Target, a bacterial mobilization protein: MTEKLSKKFPEEPTPPKDSKPAPLTRLEKLQHQQAKLAKQIALVKNREKQTERKLDTRRKILVGSTLMTEAETNPELDATITQLLNRYLKREDDRKLFPQIPPVHRKDKEDRKEKATA

Starting binder, a nanobody (VHH): EVQLLESGGGEVQPGGSLRLSCAASGFTVGKYFMHWYRQAPGKQREWVSTIDTEGDLHYASSVKGRFTISRDNAKNTLYLQMSSLRAEDTAVYYCAKLGLSLSGDDASGYWGQGTLVTVKP

Computed backbone of the complex, before any changes:
Amino acid sequence: MTEKLSKKFPEEPTPPKDSKPAPLTRLEKLQHQQAKLAKQIALVKNREKQTERKLDTRRKILVGSTLMTEAETNPELDATITQLLNRYLKREDDRKLFPQIPPVHRKDKEDRKEKATA
Amino acid sequence: EVQLLESGGGEVQPGGSLRLSCAASGFTVGKYFMHWYRQAPGKQREWVSTIDTEGDLHYASSVKGRFTISRDNAKNTLYLQMSSLRAEDTAVYYCAKLGLSLSGDDASGYWGQGTLVTVKP
């Protein structure tokens, strides 16, 4: 069983001189520091990207809730939102969330004609 | 007050035809998506057809080619012309004006009382 280094610090007057590994050169130490900093920078960038995604998601939810609230008393806005949903939602799973649009996306332009009556 | 009143249901033989009407009041039919749904005994209500505000017509695959949705803006009335009727078309047919709200008082939108269509076996 190999000795473990994580338990407690080695009994302190640790003699480094007889250790197996050759000491790192100054260049190797700088390269390890550079890699360590690069890893830390990547972690910070990833956290910033996650924060940006969360804010963007919240903004979309707030826009949607605001529009839906106004649509409760604004039939023209309700109809406009419905028309946009019907035009742009392609996936059946998404369309099913909105009973006011047909669950199938437009499949056949030849069936688009309506007999107008005035 | 929004009201929808279906009529035109009845008994028909297989292969027969019926025209359903939905008289609307309290709003202008042509300004909204209008729908037909149906509910067979013991089954969930299912979508049949939609006419959208641009005049595009949409049909469930089970009725496409046999049913035709239309509207008459002067009479403020929605229609469903049904042809080549089959036993599986037996149901209560509803017209509907639906909106964005999925919960609360407006969760189901506005529905008529329904009209029964029976296709004898």

The site combined a helical face of the target, around Asp78 to Asn86, with a proline-rich loop that ran from Phe98 into a highly charged stretch. In the starting binder, Phe33 of CDR1 and Leu100 of CDR3 lay between helix and loop, framework Trp47 rested on target Pro102 and Pro103, and CDR2 reached toward the charged residues. Numbering is sequential along each chain and follows no antibody scheme. All structures and binding effects here were computed, not measured, and may be mistaken.

Step 1 changed binder Phe33 to Tyr, Thr50 to Tyr, Leu57 to Lys and Leu100 to His. The bottom line was poorer predicted binding. The variant could not be placed reliably, so its new contacts were unknown. Phe33 had lain against target Thr82, Gln83, Asn86, Ile101 and Pro102, and Leu100 against target Asp78, Ile81 and Phe98. Adding polar groups to both packing side chains may have been costly, although no substitution was tested alone.

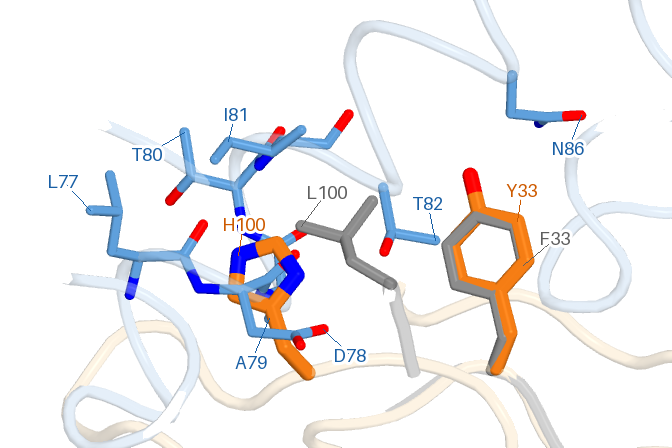
Leu100 to His and Phe33 to Tyr, overlaid on the earlier pose, with old side chains gray, new ones orange and target residues such as Asp78, Ile81 and Thr82 blue. Dashes in these pictures mark polar contacts in a single prediction; only those that persist from model to model count as bonds in the text.

Step 2 changed Phe33 to Gln, Asp56 to Asn, Tyr59 to Val and Leu100 to Asn. With this set, modelled binding suffered, and no dependable pose emerged. Two hydrophobic side chains had become amides, and Asp56 in CDR2 had lost the charge behind its salt bridge to target Arg106. Either loss could have mattered, whereas Tyr59 had held no steady contact.

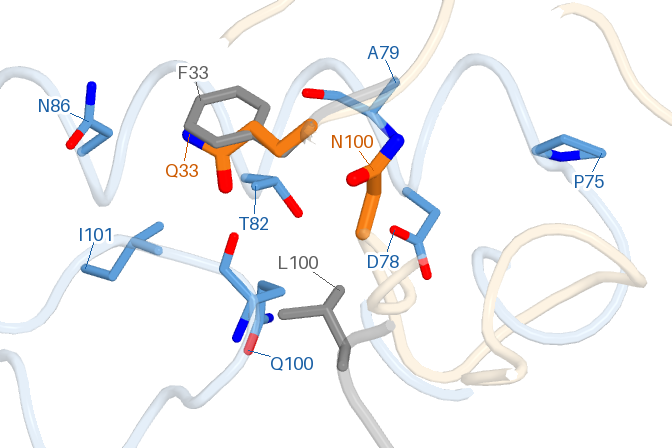
Phe33 to Gln and Leu100 to Asn, overlaid on the earlier pose beside target Asp78, Thr82 and Asn86.

Step 3 changed only Phe33 to Ser. The predicted effect on binding was unfavorable, and the binder's position became uncertain. Serine is too short to span the target's helix and loop as the phenyl ring had, which suggested that the interface depended on that packing.

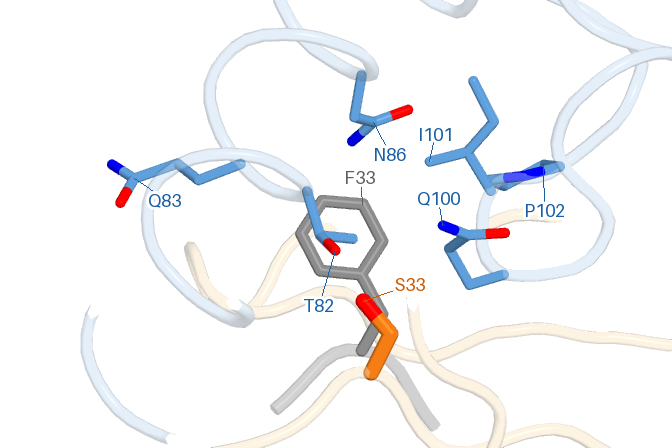
Phe33 to Ser, with target Thr82, Gln83, Asn86 and Pro102.

Step 4 changed His35 to Tyr, Ile51 to Leu, Leu98 to Ile and Leu102 to Val. The upshot was weaker computed binding, without a trustworthy pose. His35 in CDR1 had hydrogen-bonded to the backbone of target Gln100, while Leu98 in CDR3 leaned on target Pro99 and Gln100. A longer tyrosine or a differently branched isoleucine might have spoiled that close fit.

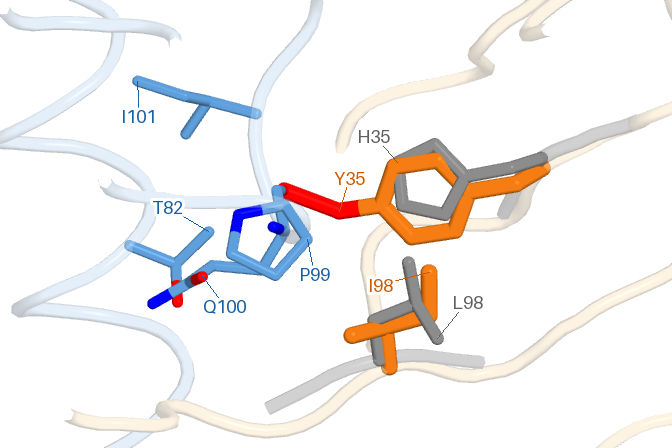
His35 to Tyr and Leu98 to Ile, with target Pro99, Gln100 and Ile101.

Step 5 changed Ile51 to Tyr, Asp56 to Tyr, Leu98 to Gln and Leu102 to Ile. As for binding, it was predicted to suffer. No reliable structure showed the new contacts, but the set removed the acidic partner of target Arg106 and made the side chain beside target Pro99 polar, both plausible costs. The starting design remained the current lead.

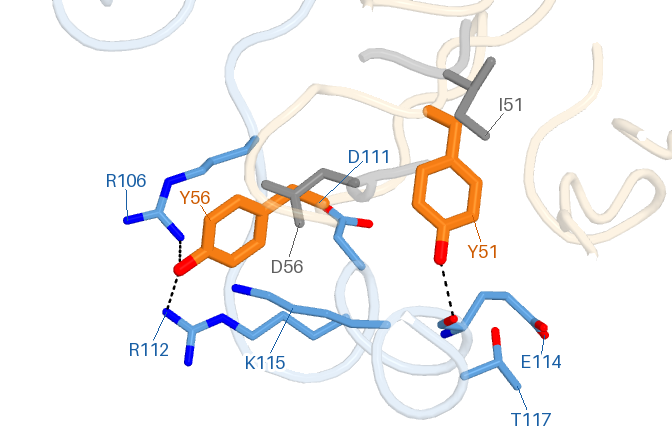
Asp56 to Tyr and Ile51 to Tyr, with target Arg106, Glu114 and Lys115.

Step 6 changed His58 to Tyr in CDR2. Its computed effect on binding was favorable, and it became the current lead. Histidine had touched only target Pro102. Tyrosine kept that contact, extended to target Val104 and Arg106, and hydrogen-bonded to target Asn86, although binder Tyr32 slipped off target Pro75. The gain belonged to this one substitution, probably because the ring could lie along the loop while its hydroxyl reached the helix.

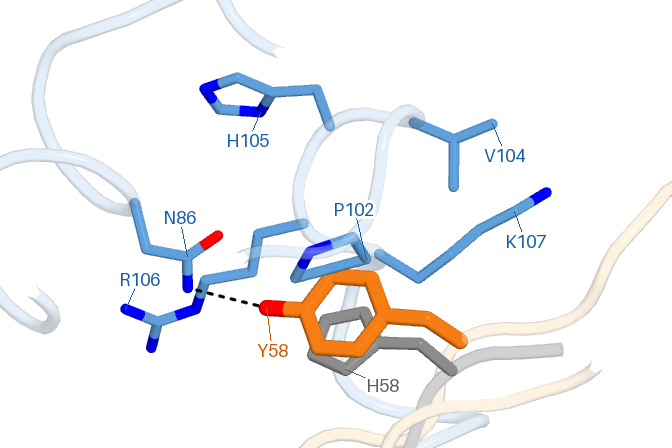
His58 to Tyr, with target Asn86, Pro102, Val104 and Arg106.

Step 7 changed Phe33 to Leu, Glu54 to Asp, Gly99 to Asn and Leu102 to Phe. On balance, predicted binding was about the same, and the lead stood. Leu33 kept most of the ring's contacts, suggesting that another sizeable hydrophobe could serve there. Position 54 traded a salt bridge with target Arg106 for one with target Arg87. Asn99 made a backbone hydrogen bond to target Gln100, and Phe102 met target Met68 and Phe98, but the new contacts brought no net gain.

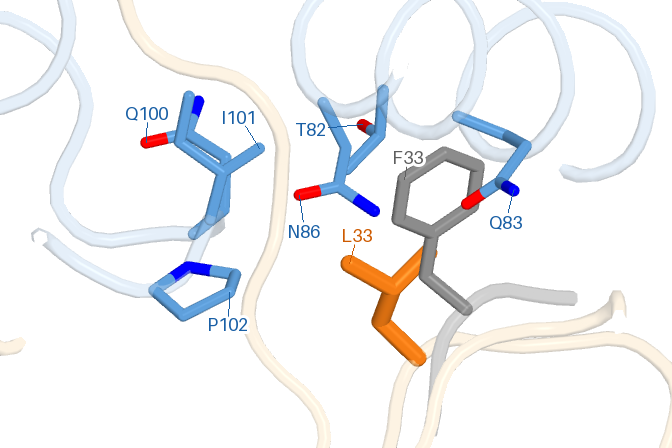
Phe33 to Leu, with target Thr82, Gln83, Asn86 and Ile101.

Step 8 changed Thr50 to Val, Asp56 to Glu, Leu57 to Arg and Ser101 to Tyr. Here modelled binding suffered badly, and the complex had no well-defined arrangement. In the lead, Thr50 had touched target Pro102, Asp56 had paired with target Arg106, and Leu57 had rested on target Glu114 and Lys115. An arginine near basic residues might have been repelled, or a tyrosine might have crowded CDR3, but the cause stayed unresolved.

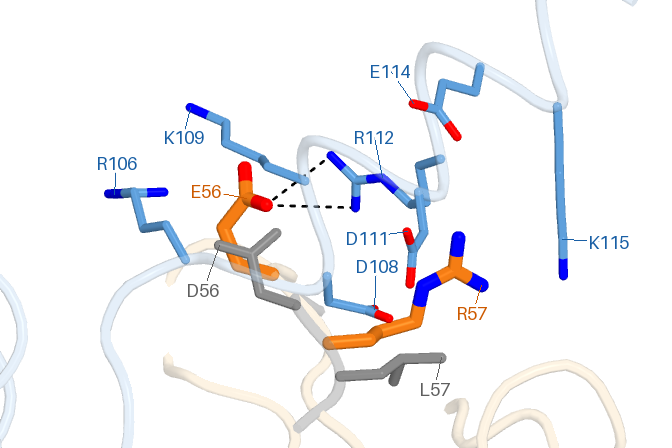
Asp56 to Glu and Leu57 to Arg, with target Arg106, Glu114 and Lys115.

Step 9 changed Tyr32 to Phe, Ile51 to Arg, Gly55 to Ser and Asp105 to Gly. The effect on binding was predicted to be favorable, and all four entered the current lead. Positions 51 and 55 had scarcely engaged the target. Now Arg51 formed a salt bridge with target Glu110, while Ser55 bonded to that residue backbone to backbone and hydrogen-bonded to target Lys109. This polar grip on the charged stretch seemed the likeliest explanation. Phe32 also regained target Pro75, and Gly105 made no steady contact.

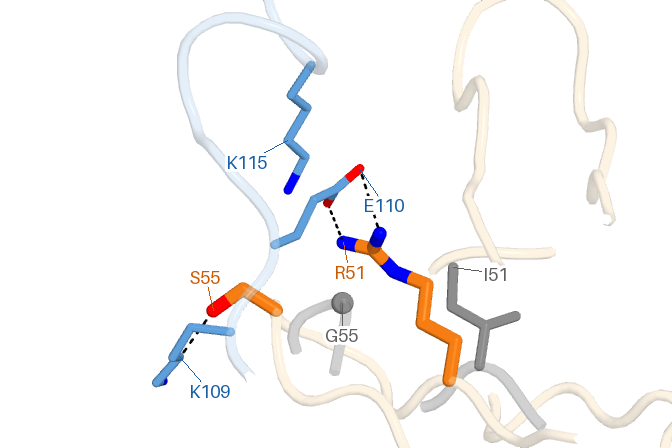
Gly55 to Ser and Ile51 to Arg, with target Lys109, Glu110 and Lys115.

Step 10 changed Ser55 to Arg, Tyr58 to Trp, Tyr59 to Phe and Gly99 to His. The net result was little change in computed binding, so none was kept. Arg55 gave up serine's hydrogen bonds and sat near the like charge of target Arg112. Trp58 exchanged the hydrogen bond to target Asn86 for one to the backbone of target His105, and Phe59 settled against target Asp108. His99 stayed marginal. Gains and losses may have cancelled.

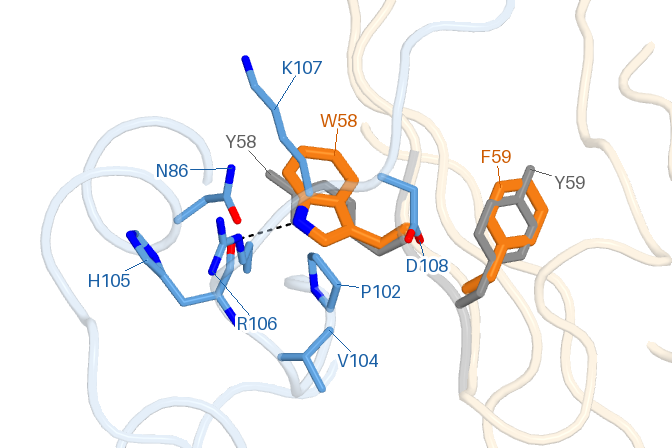
Tyr58 to Trp and Tyr59 to Phe, with target Asn86, Pro102, His105 and Asp108.

Step 11 changed Asp106 to Gln in CDR3. In this case predicted binding was essentially unaffected, and the lead was retained. Neither side chain held a steady contact with the target, so the negative charge apparently mattered little.

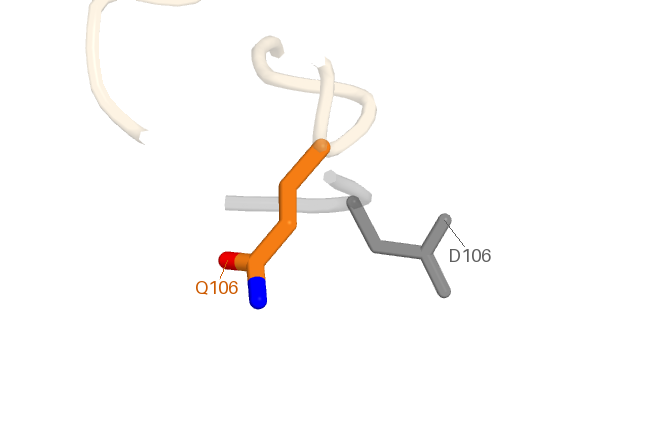
Asp106 to Gln, with the old binder overlaid on the new pose and no target residue near enough to draw.

Step 12 changed Arg51 to Lys, Ser55 to Gly, Tyr58 to Gln and Leu98 to Val. The modelled effect on binding was strongly unfavorable, with no credible pose. All four original residues had engaged the target's loop. Losing the ring at 58 was a likely contributor, given step 6. Lysine kept the charge at 51, but may not have reproduced arginine's pairing with target Glu110.

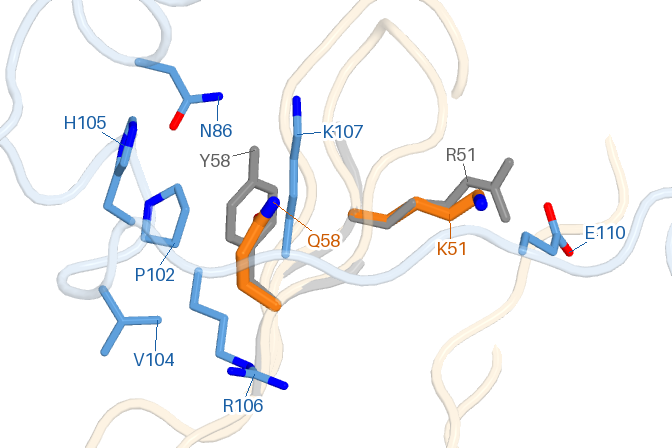
Tyr58 to Gln and Arg51 to Lys, overlaid on the earlier pose beside target Asn86, Pro102 and Glu110.

Step 13 changed Phe33 to Asn, Ser55 to Tyr, Leu100 to Tyr and Leu102 to Val. The bottom line was much poorer predicted binding. Leu100 had nestled among target Met68, Ile81 and Phe98, with a backbone hydrogen bond to target Asp78, whereas Tyr100 touched only target Gln100. Asn33 replaced the ring's packing with a hydrogen bond to the backbone of that same glutamine, Tyr55 lost serine's bonds, and binder Phe32 left the helix. New polar contacts elsewhere apparently could not replace the hydrophobic fit.

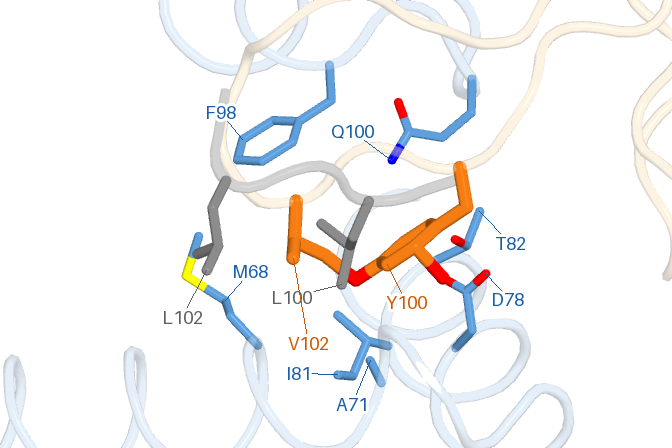
Leu100 to Tyr and Leu102 to Val, with target Met68, Ile81, Phe98 and Gln100.

Step 14 changed Gly99 to Arg, Gly104 to Pro, Asp106 to Gln and Ala107 to Leu, all in CDR3. The expected effect on binding was favorable, and this variant became the current lead. Leu107 reached target Pro99, which alanine had not, and binder Gly105 gained a backbone-to-backbone hydrogen bond with target Leu97. Arg99, Pro104 and Gln106 only grazed the target. Added nonpolar packing and a proline-stiffened loop may both have helped, but neither was isolated.

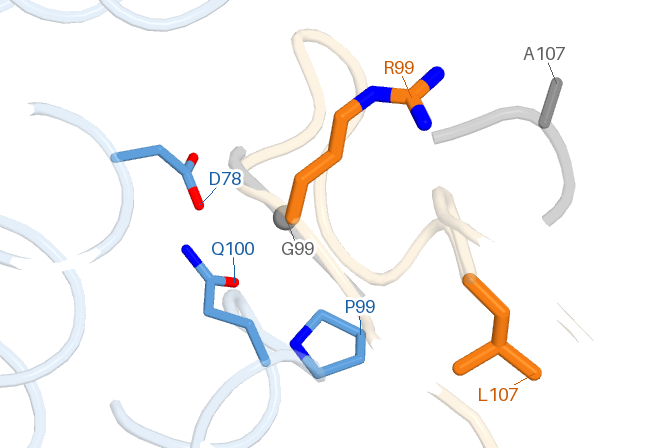
Gly99 to Arg and Ala107 to Leu, with target Asp78, Pro99 and Gln100.

Step 15 changed Phe33 to Ser in this lead. With that single substitution, computed binding suffered severely. Serine merely brushed target Thr82 and Gln100, where the ring had covered target Thr82, Gln83, Asn86 and Pro102. Binder Asp52 and Glu54 gained polar contacts on the helix, but Arg51 and Ser55 lost their bonds to target Glu110. The ring therefore seemed to help position CDR2 as well.

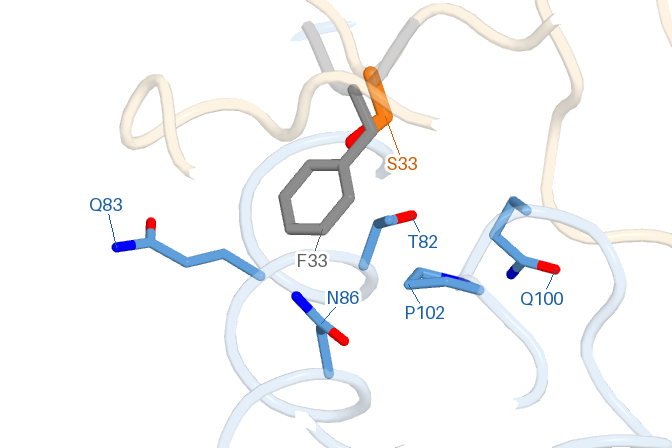
Phe33 to Ser, with target Thr82, Asn86, Gln100 and Pro102.

Step 16 changed Phe33 to Gln, Ser55 to Asn, Leu57 to Ser and Gly105 to Met. The result was far weaker predicted binding. Gln33 retained only target Thr82 and Asn86. Binder positions 55, 57 and 105 lost their backbone hydrogen bonds to target Glu110, Asp108 and Leu97, respectively, and salt bridges to target Glu110 and Lys107 also disappeared. Side chains influence loop shape, which may explain why even backbone contacts were lost.

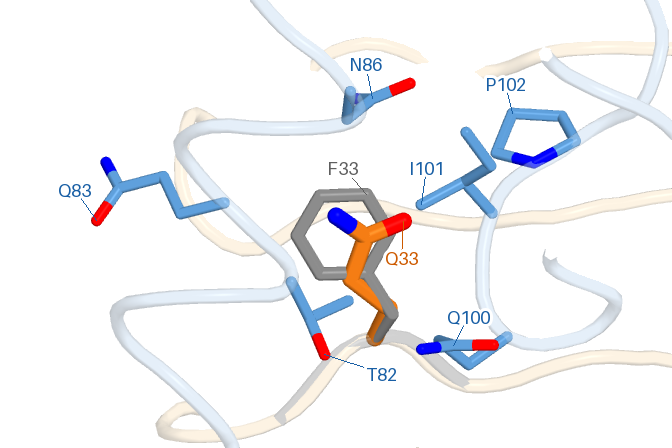
Phe33 to Gln, with the old binder overlaid on the new pose beside target Thr82, Gln83 and Asn86.

The best design overall came from step 14 and carried the substitutions of steps 6, 9 and 14. It was predicted to bind far better than the start, with moderate confidence in the modelled interface.

Its sequence was: EVQLLESGGGEVQPGGSLRLSCAASGFTVGKFFMHWYRQAPGKQREWVSTRDTESDLYYASSVKGRFTISRDNAKNTLYLQMSSLRAEDTAVYYCAKLRLSLSPGQLSGYWGQGTLVTVKP

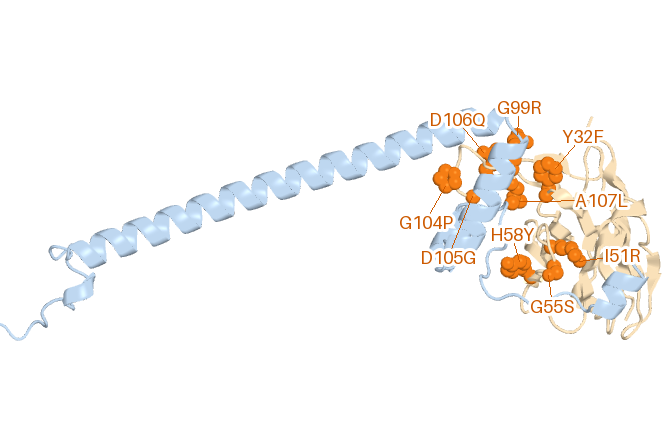
The whole final complex, with the target pale blue, the binder pale orange and side chains that differ from the start as orange spheres.

Against this target, the predictions favored hydrophobic anchors between helix and loop: phenylalanine at binder position 33, with leucine tolerated in one combination, and leucine at 100. They favored a large aromatic residue able to hydrogen-bond at 58, where tyrosine linked target Asn86 and Pro102. Binder His35, Trp47, Leu98 and Leu107 lined the proline-rich segment. Along the charged stretch, the preferred design paired Arg51 with target Glu110 and Asp56 with target Lys107 and Lys109, supported by backbone bonds from Ser55 and Leu57. Among these positions, only 33 and 58 were tested singly. The clearest thing to avoid was a small polar residue at 33. More tentatively, the predictions also disfavored polar or aromatic replacements for Leu100, changes to Leu98, and combinations that pulled CDR2 away from the target's loop.